The target is a DUF6504 domain-containing protein from the Terrabacteria group, and the sequence used may be one domain of it. The binder was a helical minibinder of 94 residues.

Target sequence: MAIMTKSIGEPIEILRMGADRCPDMFIWRGRRYSVVETGGTWRLLGRWWEGDGEHRFVRVATSTGKTFDLCRYDATDDWHVYRVWD

Starting binder: QNPPPRKTKAEVDAMSSEEVLRVMKERARYHERRALRRGDEEDLAAARRLLSMTPSDVYTYVAREIEKHRRYGGFPDIGPRALEKLMAWKEAQQ

Here is the predicted structure of the unmutated complex.
């Protein structure tokens, strides 16, 4: 039985942007995370009828050992945690 | 310049595949202008990829979006509706 991780959609505070316009350091739920490795990136078509284009996703490994899928909403340019991998 | 006016679900559901493509490109032109102002090369390339789409490209694009949603999941409130419309568009192009 596979249990899929629920998507989160919670905002993050970007403290530093790194190479290739990917976050390098951010705060989520009051904790600071430093990105140690950026994994794959991908784009998904958003709600184009509401002004969205393609949202950008990046998988990041952090110094705490947590891996995140982060998403930048194209319309607002704000970053969110899409998914957390344990 | 302001982005194009938003459309309701009912309005989107009534659109033909040709209208969907036109609206998508209209939105892409807005995002192209924003990417140029910001000097954002990745966003610019993404917008221009959509702007270069021909009707024959639409099927390949839709198939890739469906696969990406399966592989990475969609947003809780965006993915299924986006896929629904893209699937209808794909079927209209057969």
């Amino acid at each position: 039985m596979a249990i899929m991780t629920k998507s989160i959609g919670e905002p993050i505070e970007i403290l530093r942007m790194g190479a290739d316009r990917c976050p390098d350091m951010f705060i989520w739920r009051g904790r600071r995370y430093s990105v140690v490795e950026t994994g794959g990136t991908w784009r998904l078509l958003g709600r184009w009828w509401e002004g969205d284009g393609e949202h950008r996703f990046v998988r990041v490994a952090t110094s705490t050992g947590k891996t995140f899928d982060l998403c930048r909403y194209d319309a607002t340019d704000d970053w969110h945690v899409y998914r957390v991998w344990d | 310049q302001n982005p194009p006016p938003r459309k309701t679900k009912a309005e989107v559901d009534a659109m033909s595949s040709e209208e969907v493509l036109r609206v998508m490109k209209e939105r892409a032109r807005y995002h192209e202008r924003r990417a140029l102002r910001r000097g954002d090369e990745e966003d610019l390339a993404a917008a221009r990829r959509l702007l270069s789409m021909t009707p024959s490209d639409v099927y390949t694009y839709v198939a890739r979006e469906i696969e990406k949603h399966r592989r990475y999941g969609g947003f809780p409130d965006i993915g299924p509706r986006a896929l629904e419309k893209l699937m209808a568009w794909k079927e209209a192009q057969q």

The site spanned strands and loops. The target's strands presented L44, Y82, the acidic D77 and a set of arginines that included R43, R56 and R72. One loop carried L45, W48 and W49 and ran on through an acidic, glycine-rich stretch from E50 to E54, while other loops supplied R21, D74 and A75. All structures and binding effects described here are model predictions, not experimental measurements.

The first variant carried F75Y, in a binder loop where the phenylalanine rested against target F57 and Y82. Predicted binding was about the same, and the starting design was kept. Tyrosine touched the same two residues, so its hydroxyl apparently added little.

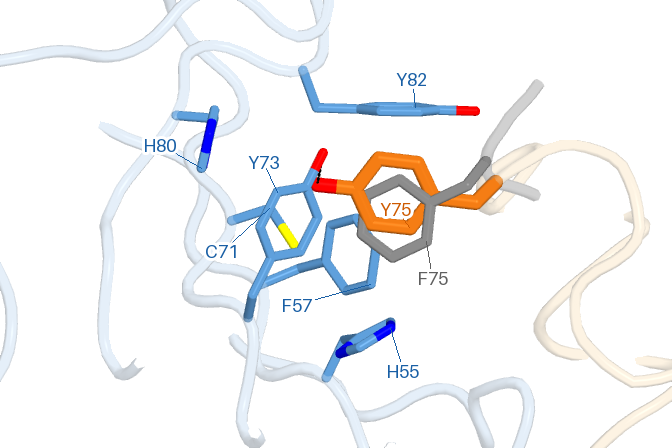
F75Y near target F57 and Y82, with the old side chain in gray, the new one in orange and target residues in blue. The close-ups each come from a single predicted structure, whose polar contacts are dashed; the text follows the consensus of the predictions, so the two can differ.

A46R replaced an alanine in the binder's helix 3 that lay against target R43. The change was predicted to weaken binding. The variant could not be placed reliably on the target, but a long, positive side chain beside another arginine would plausibly cause both crowding and repulsion.

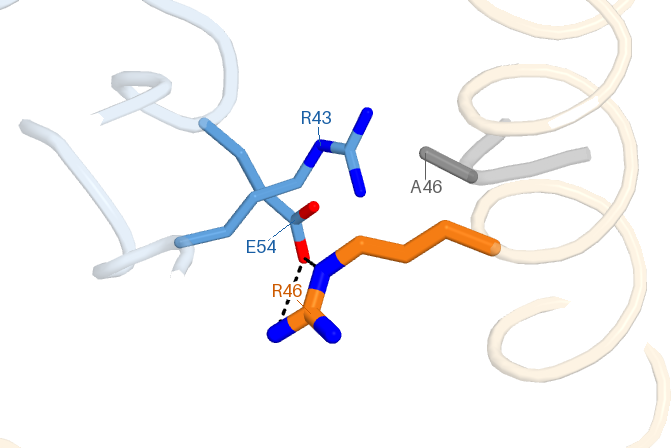
A46R with target R43 and E54.

In helix 4, K68Q changed a lysine that hydrogen-bonded to the backbone of target R43 and leaned on L44. This variant was predicted to bind more weakly, and its position was uncertain. Glutamine is shorter and uncharged, and may have been unable to make both contacts.

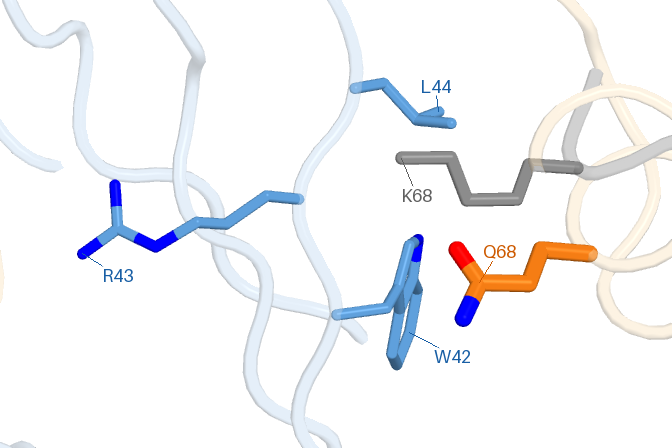
K68Q with target W42, R43 and L44.

K7Y+G79L altered two separate regions. K7, in the binder's opening loop, made a backbone-to-backbone hydrogen bond with target W49, while G79 in helix 5 had no lasting contact. The pair was predicted to strengthen binding and became the best design so far. Y7 kept the backbone bond and L79 still had no regular partner, so the contacts did not explain the gain, and neither change could be credited alone.

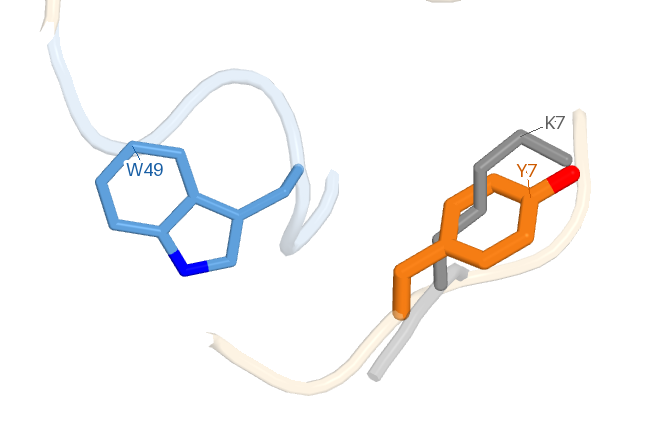
K7Y beside target W49.

Next door, R6F replaced an arginine that lay along target E50 and hydrogen-bonded to its backbone. Weaker binding was predicted, with no dependable model of the complex. A phenyl ring cannot donate a hydrogen bond and probably suited this acidic loop less well.

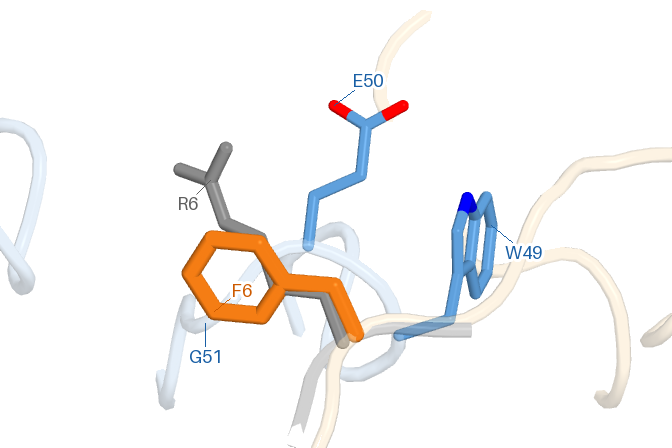
R6F with target W49, E50 and G51.

H31Q fell in helix 2, where the histidine hydrogen-bonded to the backbone of target G51 and G53 and touched D52 and G53. The variant was predicted to bind more tightly and became the best design so far. Glutamine only grazed target R43 and G53, while binder R27 gained a hydrogen bond to the backbone of target G51. Removing the ring may have let the neighbors settle, although the contacts gave no clear explanation.

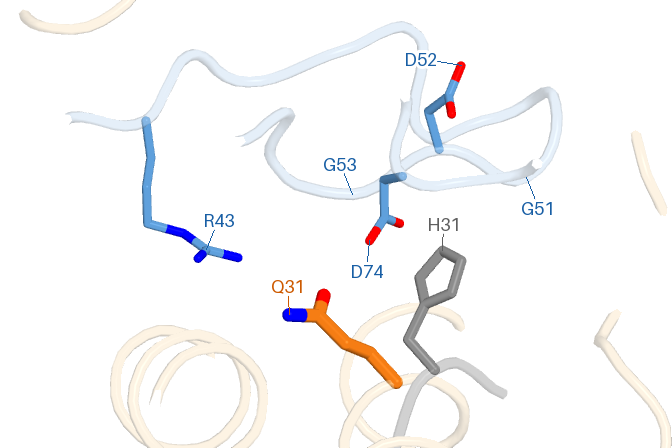
H31Q with target R43, G51, D52 and G53.

R6E+E42R reversed two charges. R6 contacted target E50 as before, and E42 in helix 3 formed a salt bridge with target R56. Together the changes were predicted to weaken binding greatly, and no reliable arrangement emerged. Each would put like charges side by side, so either or both could have been responsible.

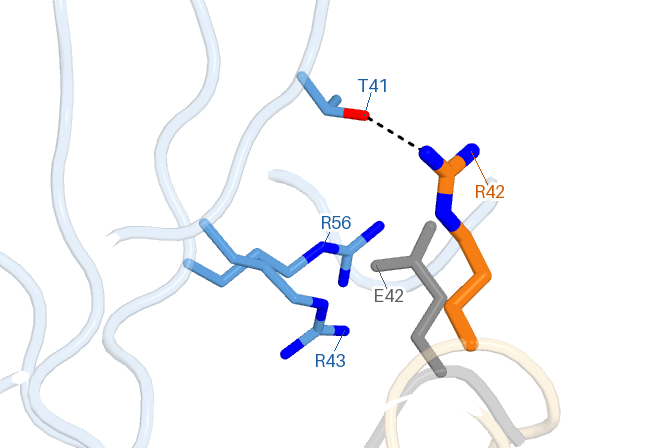
E42R with target T41, R43 and R56.

Y61E+F75Y came next. Y61 in helix 4 rested on target L45 and hydrogen-bonded to E54, and F75 now lay against target H55. The variant was predicted to bind far more weakly, and its placement was doubtful. Since F75Y had been neutral in the starting design, Y61E was the likelier cause, removing a ring from target L45 and bringing a negative charge toward E54.

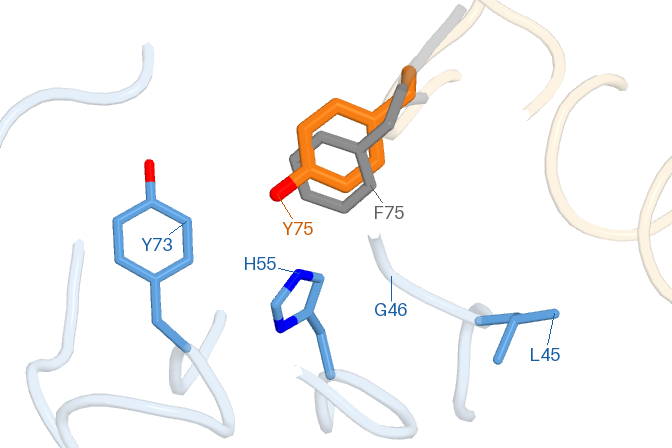
F75Y with target L45, H55 and Y73, with the variant laid onto the earlier design's pose.

R27S shortened a helix 2 arginine that touched target G51 and hydrogen-bonded to its backbone. The change was predicted to strengthen binding and was carried forward. Serine sat against target W48 and G51 and bonded to the backbone of D52, while binder M15 and M24 picked up contacts with target W48 and L45, respectively. A short polar side chain probably let the target loop nestle against the helix.

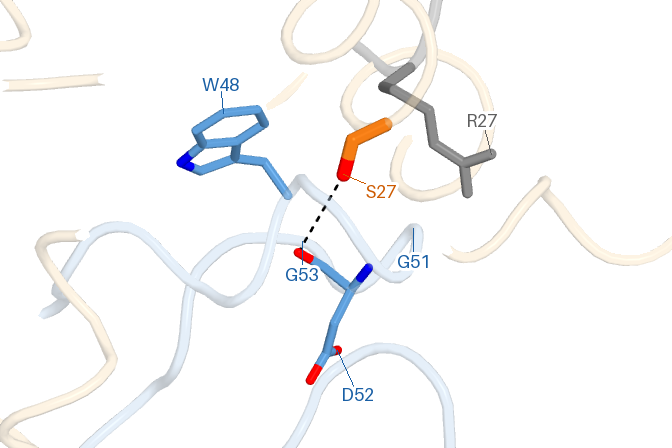
R27S with target W48, G51 and D52.

D40N removed the charge from a binder loop residue that lay against target R21 and formed a salt bridge with it. Tighter binding was predicted, making this the best design so far. Asparagine kept the contact without the salt bridge, and binder S27 and R34 gained hydrogen bonds to the backbone of target W48 and D74, respectively. The bridge was evidently dispensable, and the benefit may have come from these adjustments elsewhere.

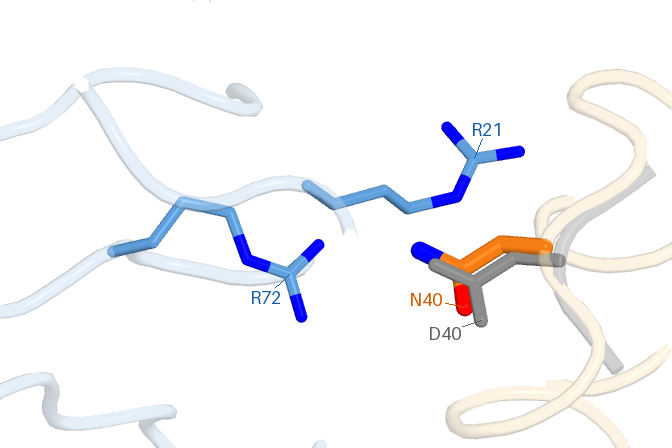
D40N with target R21 and R72.

S27R put arginine back where serine now touched target W48 and bonded to its backbone. The reversal was predicted to weaken binding. Arginine bonded to the backbone of target W48 and W49 and touched G51, but binder Y7 lost its packing against target W49, and binder Q31 lost its contacts with target D52 and G53. The long side chain seemed to make its own bonds at its neighbors' expense.

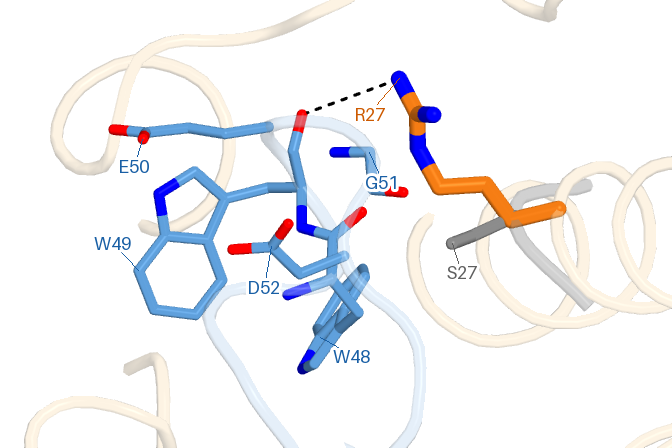
S27R with target W48, W49 and G51.

R34H changed a well-connected residue of helix 2. The arginine formed a salt bridge with target D74, lay against D74 and A75, and bonded to the backbone of G51 and D74. Predicted binding weakened sharply. Histidine still reached the backbone of target D74 and A75, but the salt bridge was gone, as was the one from binder R38 to target D74. Being shorter and mostly uncharged, histidine probably could not anchor this acidic loop.

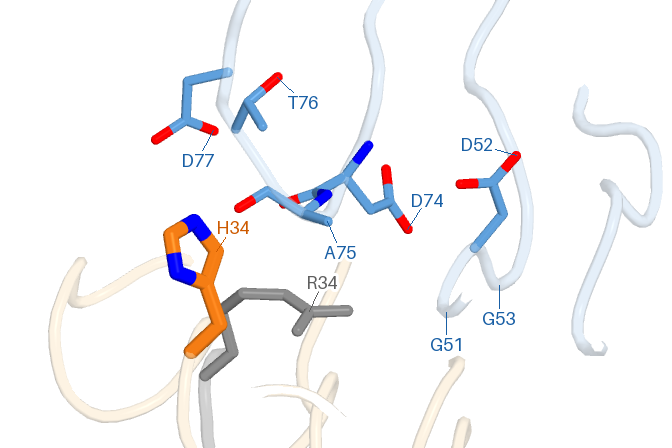
R34H with target G51, D74 and A75.

V23W enlarged a helix 2 valine that sat against target W48. The variant was predicted to bind more weakly. The new ring touched both target W48 and W49, but binder Y7 no longer packed against target W49, and binder R34 lost a bond to the backbone of target D74. The extra bulk likely disturbed an existing fit.

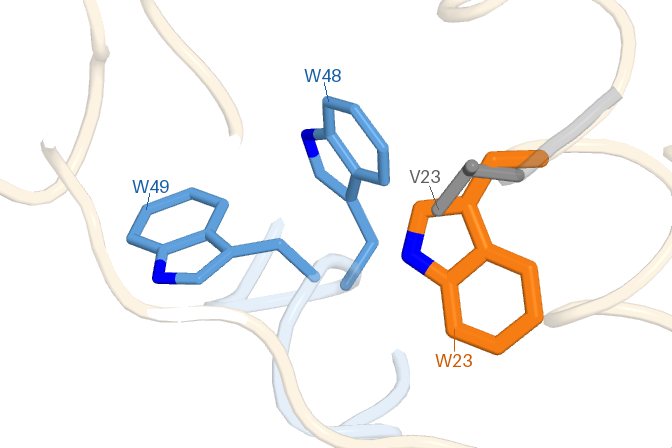
V23W with target W48 and W49.

In M24F+D43S, the helix 2 methionine had rested on target W48. The helix 3 aspartate had formed salt bridges with target R43 and R72, close to the like charge of D74. The combination was predicted to weaken binding greatly. F24 still met target W48, whereas S43 lost both bridges and merely brushed target D74, and binder R38 lost its bridge to that residue. The missing charge was a plausible cause, though an effect of F24 could not be excluded.

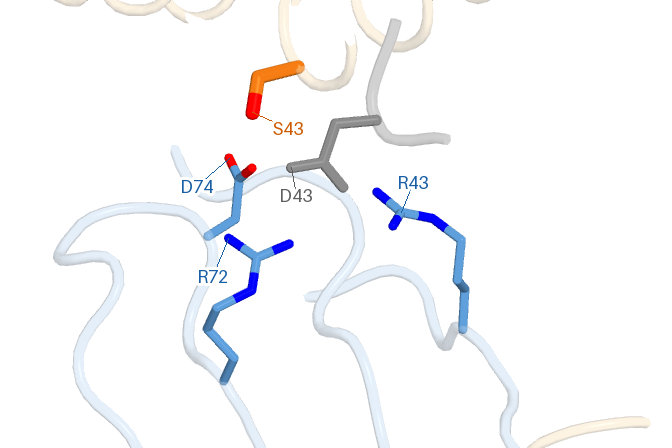
D43S with target R43, R72 and D74.

D43E lengthened the same aspartate, which bridged target R43 and R72, by one carbon. This variant was predicted to bind much more weakly. Glutamate made neither bridge yet stayed near the negative target D74, and binder G39 and N40 lost contact with target R21. Charge alone was apparently not enough, as the carboxylate also had to sit at the right distance from the helix.

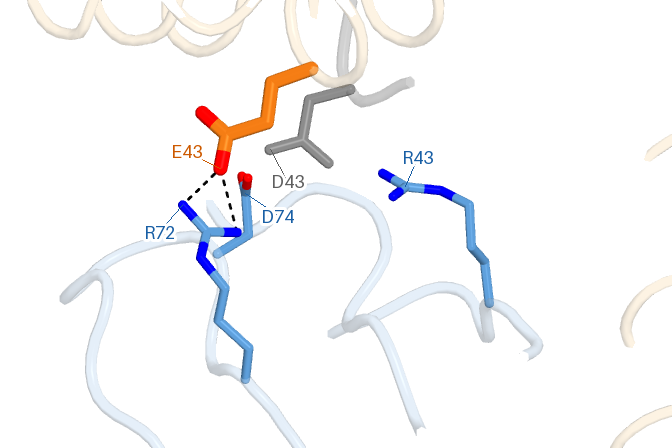
D43E with target R43, R72 and D74.

R34E reversed the charge of the arginine that held target D74 and touched G51 and A75. Far weaker binding was predicted. Glutamate found no stable partner, and binder R38 lost its bridge to target D74 and its contact with D77. Together with the histidine result, this suggested that position 34 needed a long, positive side chain.

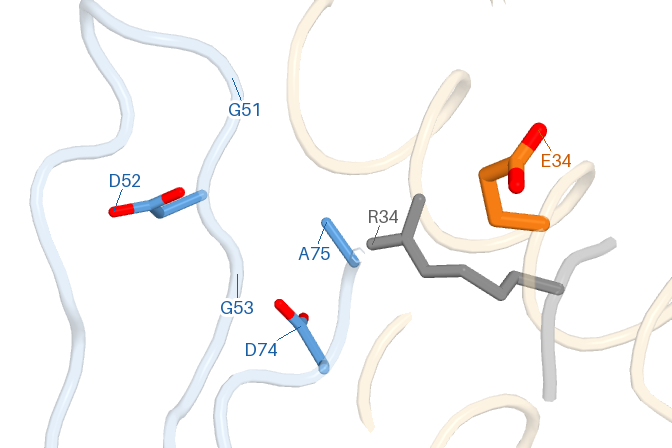
R34E with target G51, D74 and A75.

S27N+Q31V changed two residues a turn apart in helix 2. S27 touched target W48 and bonded to its backbone, and Q31 lay against target D52 and G53. Predicted binding was essentially unchanged, and the best design so far was retained. N27 met target W48 and G51 and bonded to the backbone of D52, much as serine first had, while V31 touched G53. Both positions seemed to accept other modest side chains, although opposing effects could have canceled.

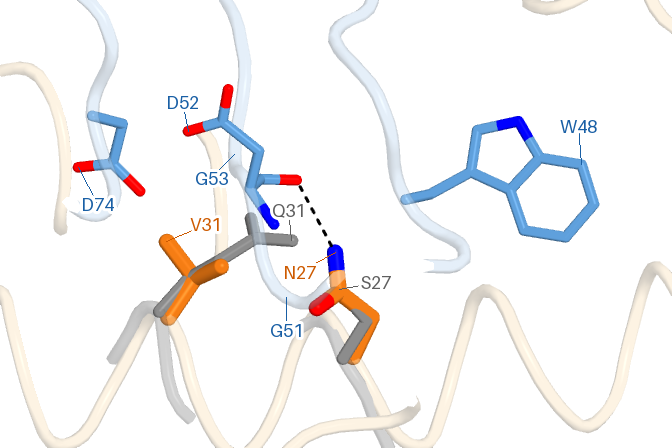
S27N+Q31V with target W48, G51, D52 and G53.

M24E introduced an acid where methionine rested on target W48. The change was predicted to weaken binding severely, and the variant had no well-defined position on the target. Burying a carboxylate against a tryptophan ring would be costly, which probably accounted for the loss.

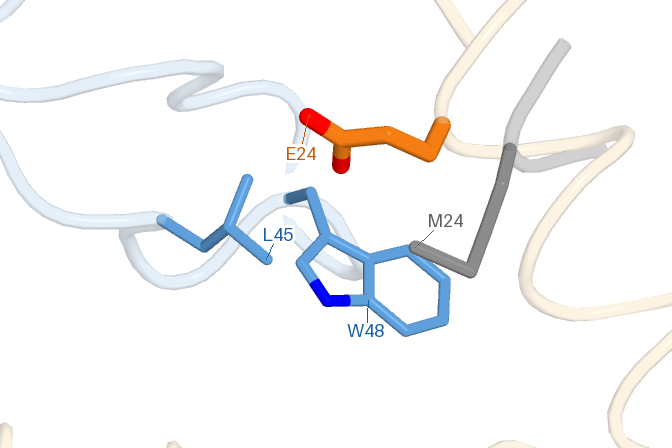
M24E with target L45 and W48.

R38V replaced a helix 2 arginine that formed a salt bridge with target D74, bonded to the backbone of D74 and A75, and touched D77, while lying near the positive R72. The variant was predicted to bind far more weakly. Valine made no lasting contact, and binder G39 and N40 came away from target R21. The arginine's bonds apparently outweighed any repulsion from target R72 and helped hold the adjoining binder loop in place.

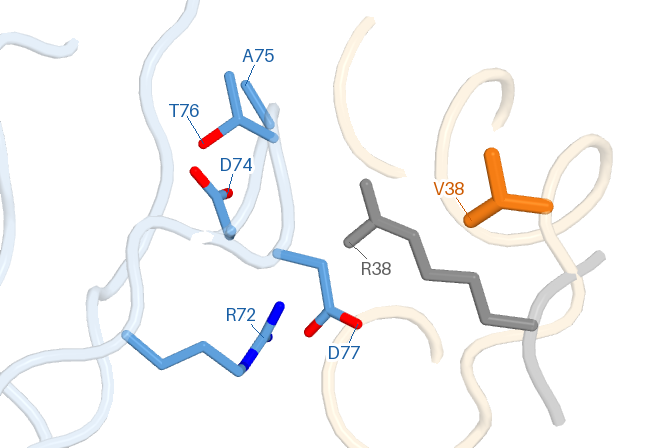
R38V with target R72, D74, A75 and D77.

The best design overall carried K7Y+R27S+H31Q+D40N+G79L. It was predicted to bind far more tightly than the starting design, and its interface was modelled with confidence.

Final binder: QNPPPRYTKAEVDAMSSEEVLRVMKESARYQERRALRRGNEEDLAAARRLLSMTPSDVYTYVAREIEKHRRYGGFPDILPRALEKLMAWKEAQQ

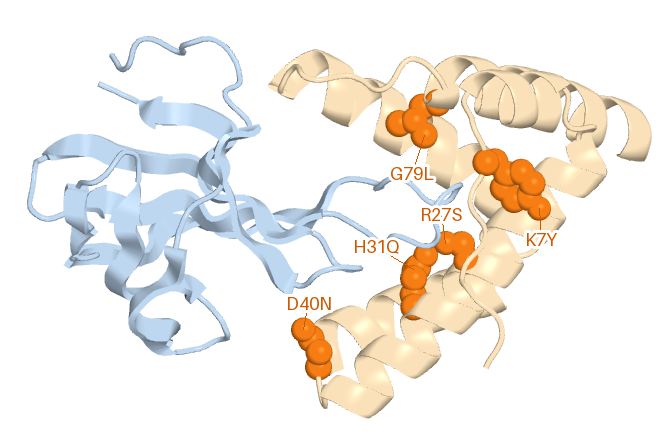
The final complex, with the target in pale blue, the binder in pale orange and side chains that differ from the start as orange spheres.

The predictions favor a binder that combines a fitted nonpolar surface with precisely placed charges. Target W48 and W49 were cradled by binder Y7, V12, V20, V23 and M24, with I78 and A82 from helix 5. Target L44 and L45 met binder Y61, K68, Y72 and L79, among others. Here the predictions favor keeping lysine at 68 and probably tyrosine at 61, and avoiding a bulky ring at 23 or an acid at 24.

On the charged side, they favor arginines at binder positions 34 and 38 for target D74 and its neighboring backbone, and aspartate rather than glutamate at binder position 43 for target R43 and R72. Binder E42 paired with target R43 and R56, although it was never changed alone. Arginine at binder position 46 and phenylalanine in place of binder R6 were both disfavored.

Along the target's glycine-rich loop, the predictions favor a short polar residue over arginine at binder position 27, and glutamine over histidine at 31. Beside target R21, they favor a neutral asparagine at binder position 40. In each of these places, the side chain with better predicted binding gave up a hydrogen bond or salt bridge that its predecessor had made, so such a bond is best judged by how the whole interface fits around it.